A phenylalanine follows a lysine and a glycine in a loop of our target, just ahead of a helix that begins with two acidic residues. The target is large ribosomal subunit protein uL23 from Candidatus Micrarchaeota, and the binder is a nanobody. Every structure and every statement about binding here comes from computational prediction, not measurement.

Target: MMVLIHPIATEKAIALIEKENKMVFIVEKNSTKKEIADEVEKSYGVKVEKVNVLVTADGRKKAYVKLQKGFSADELAAKLKII

Starting nanobody: QVQLQESGGGLVMTGGSLRLSCAVSGRLSDTADMAWFRQAPGKEREFVSGMFGRSGRTYSADSVKDRFTISRDKTKNTVYLQMNSLKPEDTAVYYCAARDKISTASITEPENFDYWGQGTQVTVSS

Computed backbone of the complex, before any changes:
Amino acid sequence: MMVLIHPIATEKAIALIEKENKMVFIVEKNSTKKEIADEVEKSYGVKVEKVNVLVTADGRKKAYVKLQKGFSADELAAKLKII
Amino acid sequence: QVQLQESGGGLVMTGGSLRLSCAVSGRLSDTADMAWFRQAPGKEREFVSGMFGRSGRTYSADSVKDRFTISRDKTKNTVYLQMNSLKPEDTAVYYCAARDKISTASITEPENFDYWGQGTQVTVSS
């Protein structure tokens, strides 16, 4: 089962990368915060500080993934080619 | 080849200040990550402070975060470490390090850096 579906590259999401060291993903609906954090860490070789989730009006689940301070969301975004 | 040369170390009294410089020669990208590490006698090299080249965001070890500031002057191709309120436990050889590739690996681990300076001694006396 795929936990991370895709990253989000909206203007607001890019601002979070720059200002808060956070990535935004669309994630599988039944995923837990721990599963999301584990998958981000495994897939990208980073450490996660915390995950917040919400379900949007269209039924998709967004995850806001803050990286620990020794890791850069900006570098991850560049690797994923969303900036 | 990229070369890093630290300077500015020396002997200083407790409570004093020093500014370390790291002169960068050769071709290092504007987005390269830069960091300072230190090694005291009998200890492993430990992270002090780093700067992510792409974002400019800095991060410092908890033991120094209110006292040490990393900065970069791109026109002089030089990285600095401003060290204030120095303590005897800050005594160490200080190293400048760089990595010049897109990397998600931690800035705090020495093995994640490709280029290293020779080090400069900082000694803090009582």

Numbering runs sequentially along each chain, without an antibody scheme. All mutations are in the nanobody, and each variant is compared with its parent, the best design so far.

## Variant 1

Q: What does R54V + S106L do?

A: Predicted affinity is lower. In the parent, CDR2's Arg54 forms a salt bridge with target Asp74 and touches Ala78, while CDR3's Ser106 rests on target Phe71. The variant has no reliable pose, so its contacts are unknown, but valine cannot supply that charge pairing.

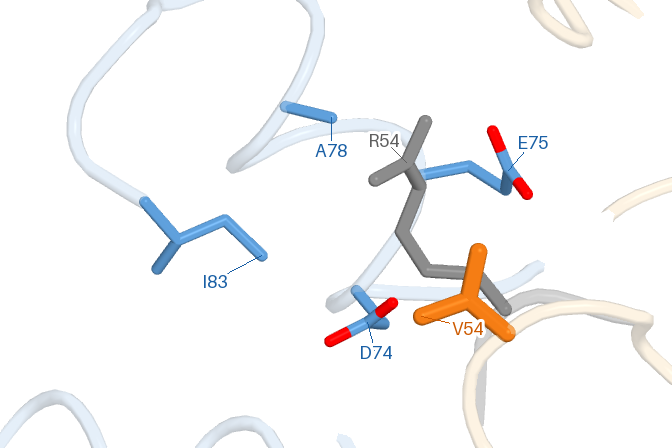
R54V overlaid on the parent's pose near Asp74, Glu75 and Ala78, with the old side chain gray, the new one orange and target residues blue. In every panel, a dashed line is a polar contact in that particular model; the discussion ignores those that don't recur across predictions.

## Variant 2

Q: How does Y59I + S106T fare?

A: The pair is expected to hurt. CDR2's Tyr59 lies against target Lys69 and Gly70, and isoleucine may cover that loop less well than a flat ring. Threonine adds a branch beside target Phe71. No dependable pose emerges.

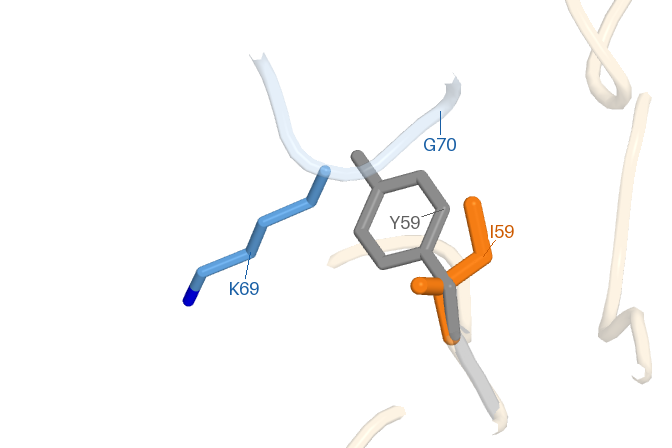
Y59I overlaid on the parent's pose, with target Lys69 and Gly70.

## Variant 3

Q: What about S55V + S106Y?

A: Predicted affinity drops. CDR2's Ser55 touches target Asp74, and valine puts a nonpolar group by that charge. Tyrosine needs far more room than serine near target Phe71. With the pose uncertain, either could be responsible.

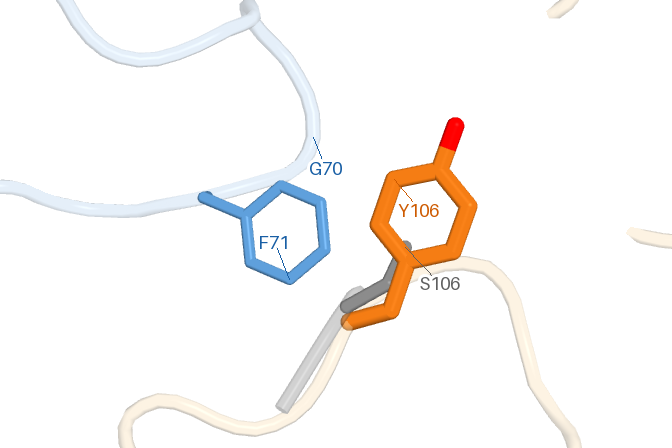
S106Y with target Gly70 and Phe71.

## Variant 4

Q: What follows from R54Y + S106A?

A: This is expected to hurt, and the binder cannot be placed reliably. Alanine merely removes serine's hydroxyl, whereas tyrosine gives up the charge facing target Asp74. That makes position 54 the likelier cause, though neither mutation is tested alone.

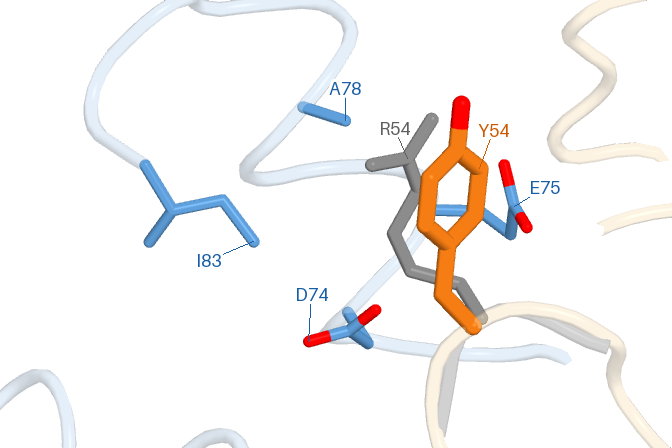
R54Y overlaid on the parent's pose near target Asp74, Glu75 and Ala78.

## Variant 5

Q: How does CDR3 take I102P + T104R?

A: Predicted affinity is lower. The parent's Ile102 touches target Lys79, and its Thr104 hydrogen-bonds to the backbone of target Tyr44 while contacting Val46 and Leu76. The new pose is unresolved; proline may bend the loop awkwardly, or arginine may be too long.

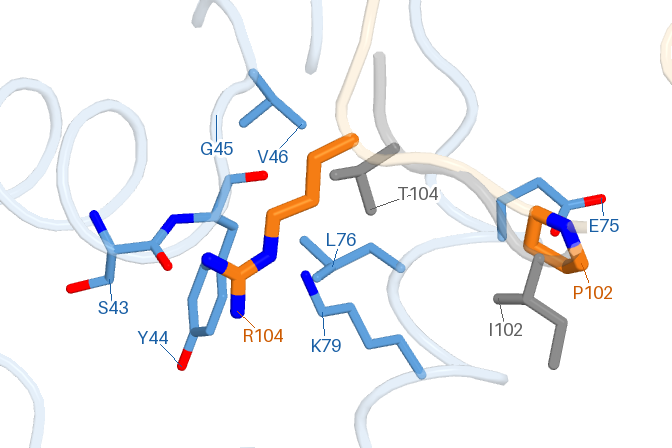
T104R and I102P overlaid on the parent's pose near target Tyr44, Val46, Leu76 and Lys79.

## Variant 6

Q: What changes with Y59W + I102H?

A: Predicted affinity is about the same, so the parent stays. Trp59 keeps tyrosine's contacts and adds a hydrogen bond to the backbone of target Phe71. His102 leaves target Lys79 to hydrogen-bond with Glu75. Meanwhile, binder Arg57 trades backbone bonds with target Lys69 and Phe71 for ones with Ile17 and Glu18. Gains and losses may cancel.

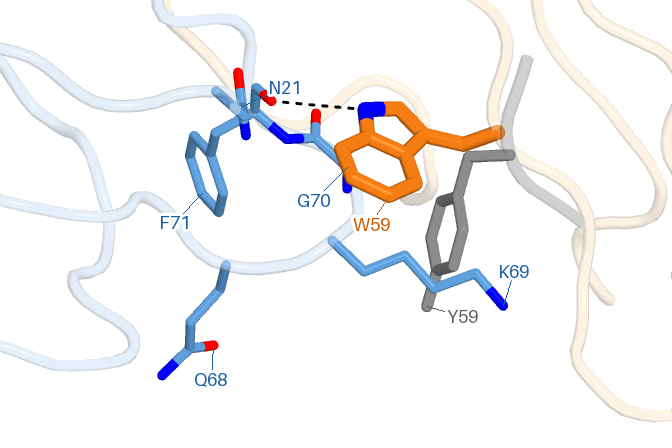
Y59W with target Lys69, Gly70 and Phe71.

## Variant 7

Q: What is the effect of S55N + I102N?

A: Predicted affinity is higher, and this becomes the parent. Asn55 still touches target Asp74, while Asn102 shifts from target Lys79 to Glu75. Binder Thr104 also reaches Glu75 but leaves Val46, and binder Arg54 loses Ala78. Neutral amides plausibly suit these acidic neighbors, although the two mutations cannot be credited separately.

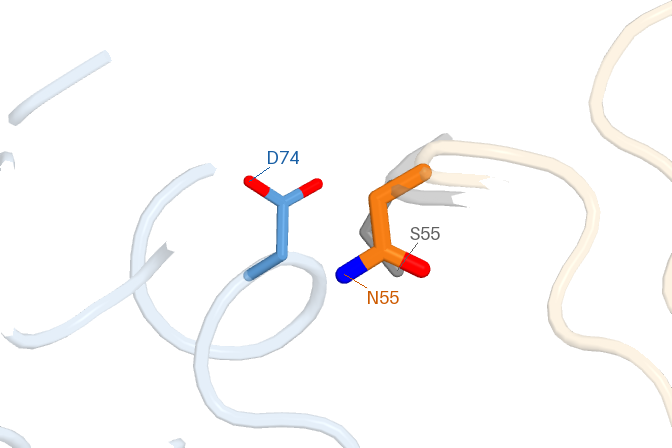
S55N with target Asp74.

## Variant 8

Q: How does Y59L + I107E compare?

A: Predicted affinity is much lower, with no trustworthy pose. CDR3's Ile107 rests on target Gly70, and their backbones share a hydrogen bond. Glutamate could keep that bond but brings charge to a close contact, while leucine removes the neighboring ring.

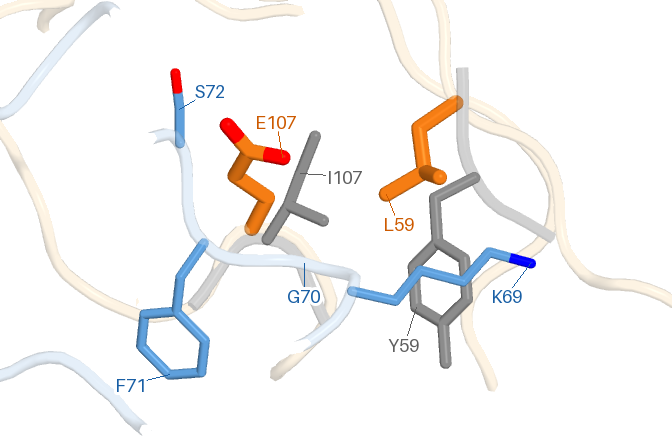
I107E and Y59L with the target loop from Lys69 to Ser72.

## Variant 9

Q: What happens with R54H + N102K?

A: The pair is expected to hurt badly. In this parent, Arg54 forms salt bridges with target Asp74 and Glu75, which the shorter, mostly neutral histidine is unlikely to preserve. Lysine at 102 might seem a match for Glu75, but no settled pose supports that.

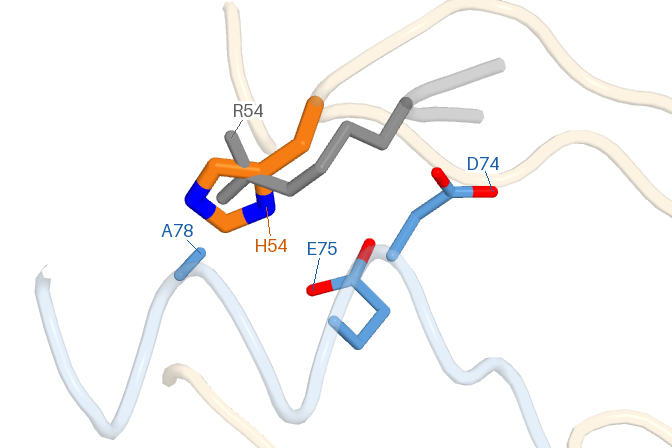
R54H with target Asp74, Glu75 and Ala78.

## Variant 10

Q: And N102F + S106P?

A: Predicted affinity falls. Phenylalanine replaces the amide beside target Glu75 with a bulky nonpolar ring, possibly a poor partner for an acid. Proline stiffens the loop by target Phe71. The pose is uncertain, and their effects cannot be separated.

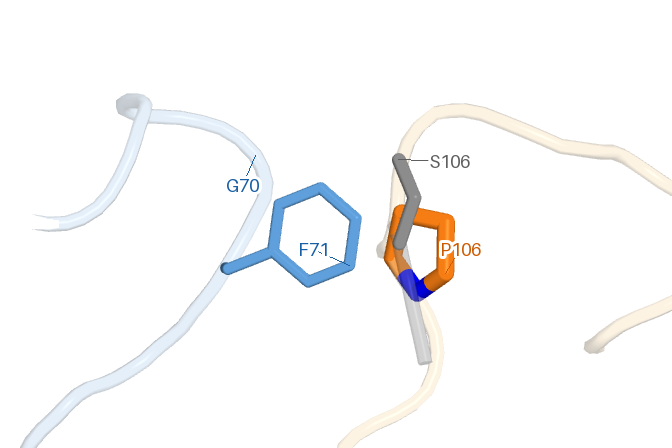
S106P with target Gly70 and Phe71.

## Variant 11

Q: Where does F52L + T104S lead?

A: To much lower predicted affinity and no clear pose. CDR2's Phe52 spans target Gly70, Phe71 and Ser72, which leucine may cover poorly. Serine removes a methyl group from Thr104, which touches target Glu75 and Leu76.

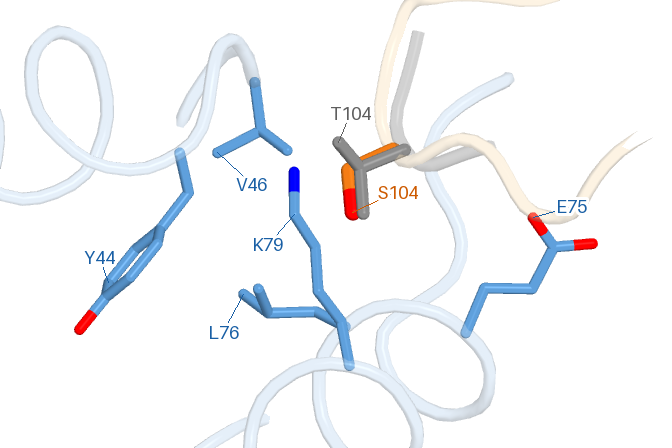
T104S with target Tyr44, Val46, Glu75 and Leu76.

## Variant 12

Q: What does R54D + T104S do?

A: It is expected to hurt severely, leaving the placement unresolved. Aspartate puts a negative charge where arginine paired with target Asp74 and Glu75, so repulsion is plausible. T104S appears in the previous variant too and may contribute to both losses.

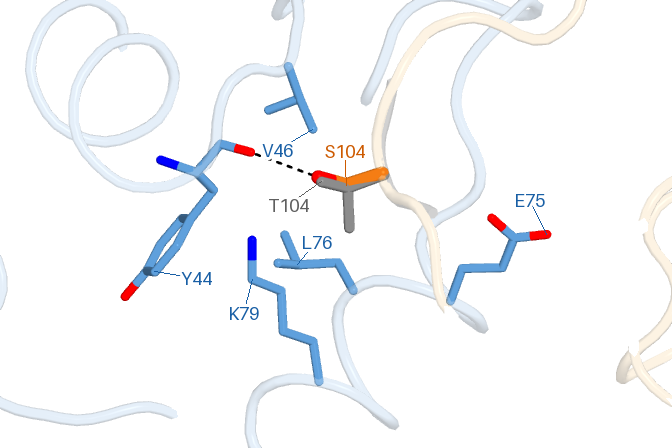
T104S with target Glu75, Leu76 and Lys79.

## Variant 13

Q: How about T104M + S106F?

A: Predicted affinity is far lower. Both mutations enlarge small CDR3 residues, one against target Glu75 and Leu76, the other against Phe71. Crowding is a reasonable guess, but there is no reliable pose to confirm it.

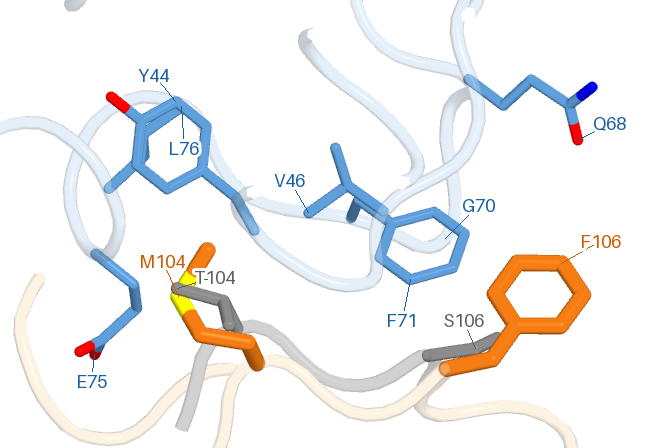
T104M and S106F with target Phe71, Glu75 and Leu76.

## Variant 14

Q: What comes of F52Y + S103G?

A: A large drop in predicted affinity, and an uncertain pose. Tyrosine adds a hydroxyl to the ring lying on target Gly70 to Ser72. Binder Ser103 makes a backbone hydrogen bond to target Glu75, and glycine may loosen this part of CDR3.

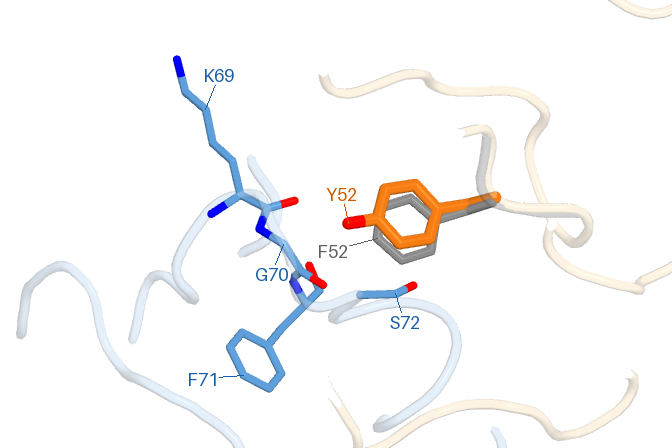
F52Y overlaid on the parent's pose, with target Lys69 to Ser72.

## Variant 15

Q: How does F52M + S106D turn out?

A: These mutations are expected to hurt greatly. Methionine exchanges a rigid ring for a flexible chain on the target loop, and aspartate places a charge against target Phe71. Either might disrupt packing; no convincing pose remains.

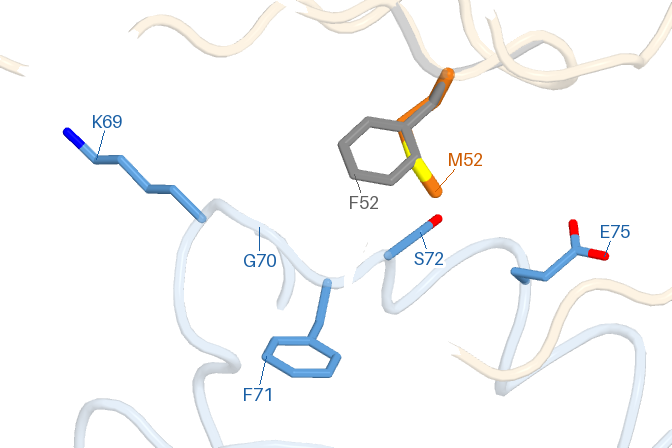
F52M with target Gly70, Phe71 and Ser72.

## Variant 16

Q: What results from K101E + S103P?

A: Predicted affinity rises, giving a new parent. Pro103 sits against target Glu75, Leu76 and Lys79, and binder Asn102 now makes the backbone hydrogen bond to Glu75. Proline may both fill this surface and steady the loop.

Lys101 had no steady contact, whereas Glu101 touches target Glu75 despite their like charges, so its contacts do not explain the gain. Binder Arg54 regains Ala78 but loses its Glu75 salt bridge, and binder Thr104 leaves Glu75 and Leu76.

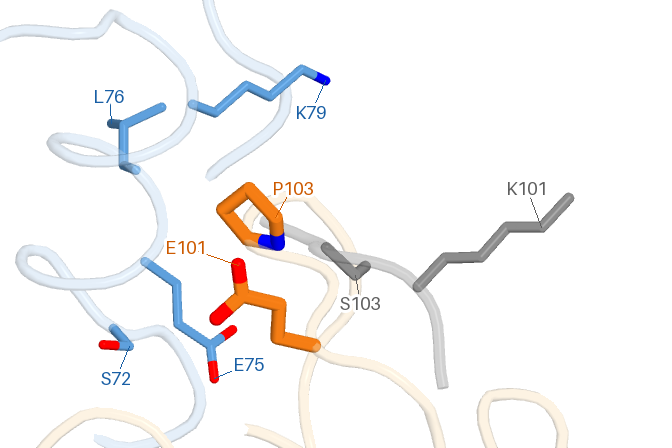
S103P and K101E with target Glu75, Leu76 and Lys79.

## Variant 17

Q: What does D33N + S106P do?

A: The pair is expected to help, and it is carried forward. CDR1's Asp33 sat close to the like charge of target Glu75; Asn33 hydrogen-bonds to it instead, probably relieving repulsion. Pro106 keeps target Phe71 and adds Gly70. S106P accompanied a loss in variant 10, so its partner mutation or the parent evidently matters.

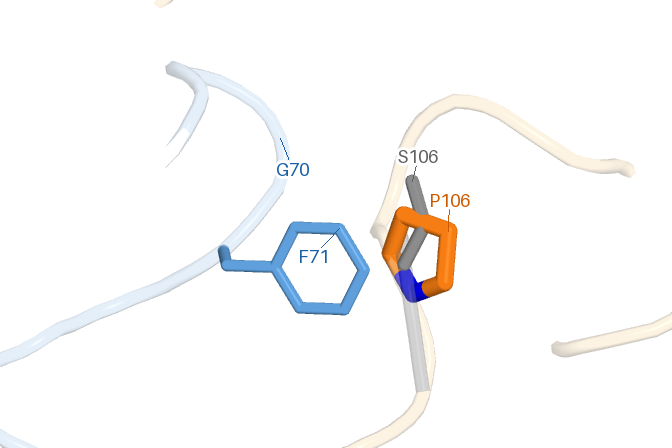
S106P with target Gly70 and Phe71.

## Variant 18

Q: What is the effect of F52V + T104L?

A: Predicted affinity is much lower, without a dependable pose. Valine is probably too short to span target Gly70 to Ser72 as Phe52 does. Leucine adds bulk where Thr104 now touches target Gly45.

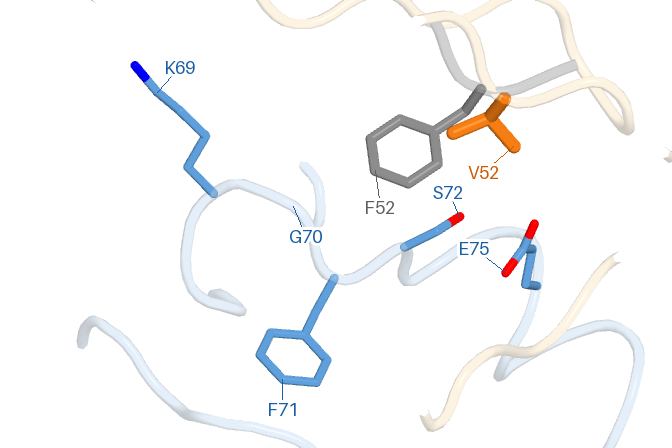
F52V with target Gly70, Phe71 and Ser72.

## What the target wants

The best design is variant 17, carrying D33N + S55N + K101E + I102N + S103P + S106P. Its predicted affinity is far higher than the start's, and its modelled interface is confident.

Final nanobody: QVQLQESGGGLVMTGGSLRLSCAVSGRLSDTANMAWFRQAPGKEREFVSGMFGRNGRTYSADSVKDRFTISRDKTKNTVYLQMNSLKPEDTAVYYCAARDENPTAPITEPENFDYWGQGTQVTVSS

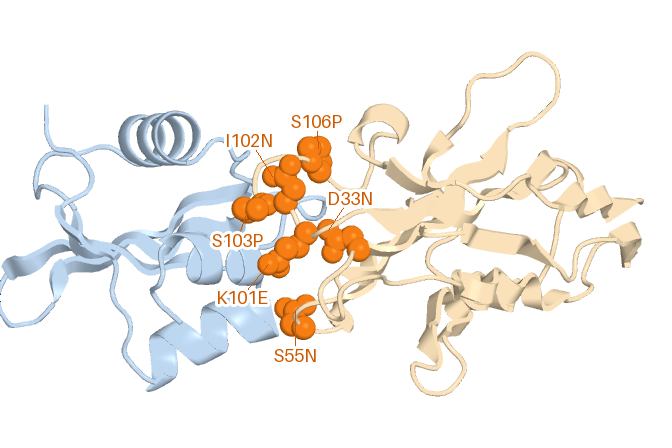
The final complex, target pale blue and binder pale orange, with side chains that differ from the start as orange spheres.

On the target's Lys69 to Ser72 loop, the predictions favor close packing and backbone hydrogen bonds. The binder supplies phenylalanine at 52, an aromatic ring at 59, proline at 106 and isoleucine at 107, with Arg57 and the Ile107 backbone making the bonds.

Around target Asp74 and Glu75, they favor arginine at binder position 54 and neutral amides at 33, 55 and 102. Proline at 103 covers target Glu75, Leu76 and Lys79, and threonine at 104 meets Gly45. Glu101 is retained, but its own value is unclear.

The predictions argue against replacing binder Phe52, Arg54 or Thr104, against aliphatic residues at 59, against bulk at 106, and against acids at 106 or 107. Because every mutation comes paired with another, these preferences for single positions remain inferences.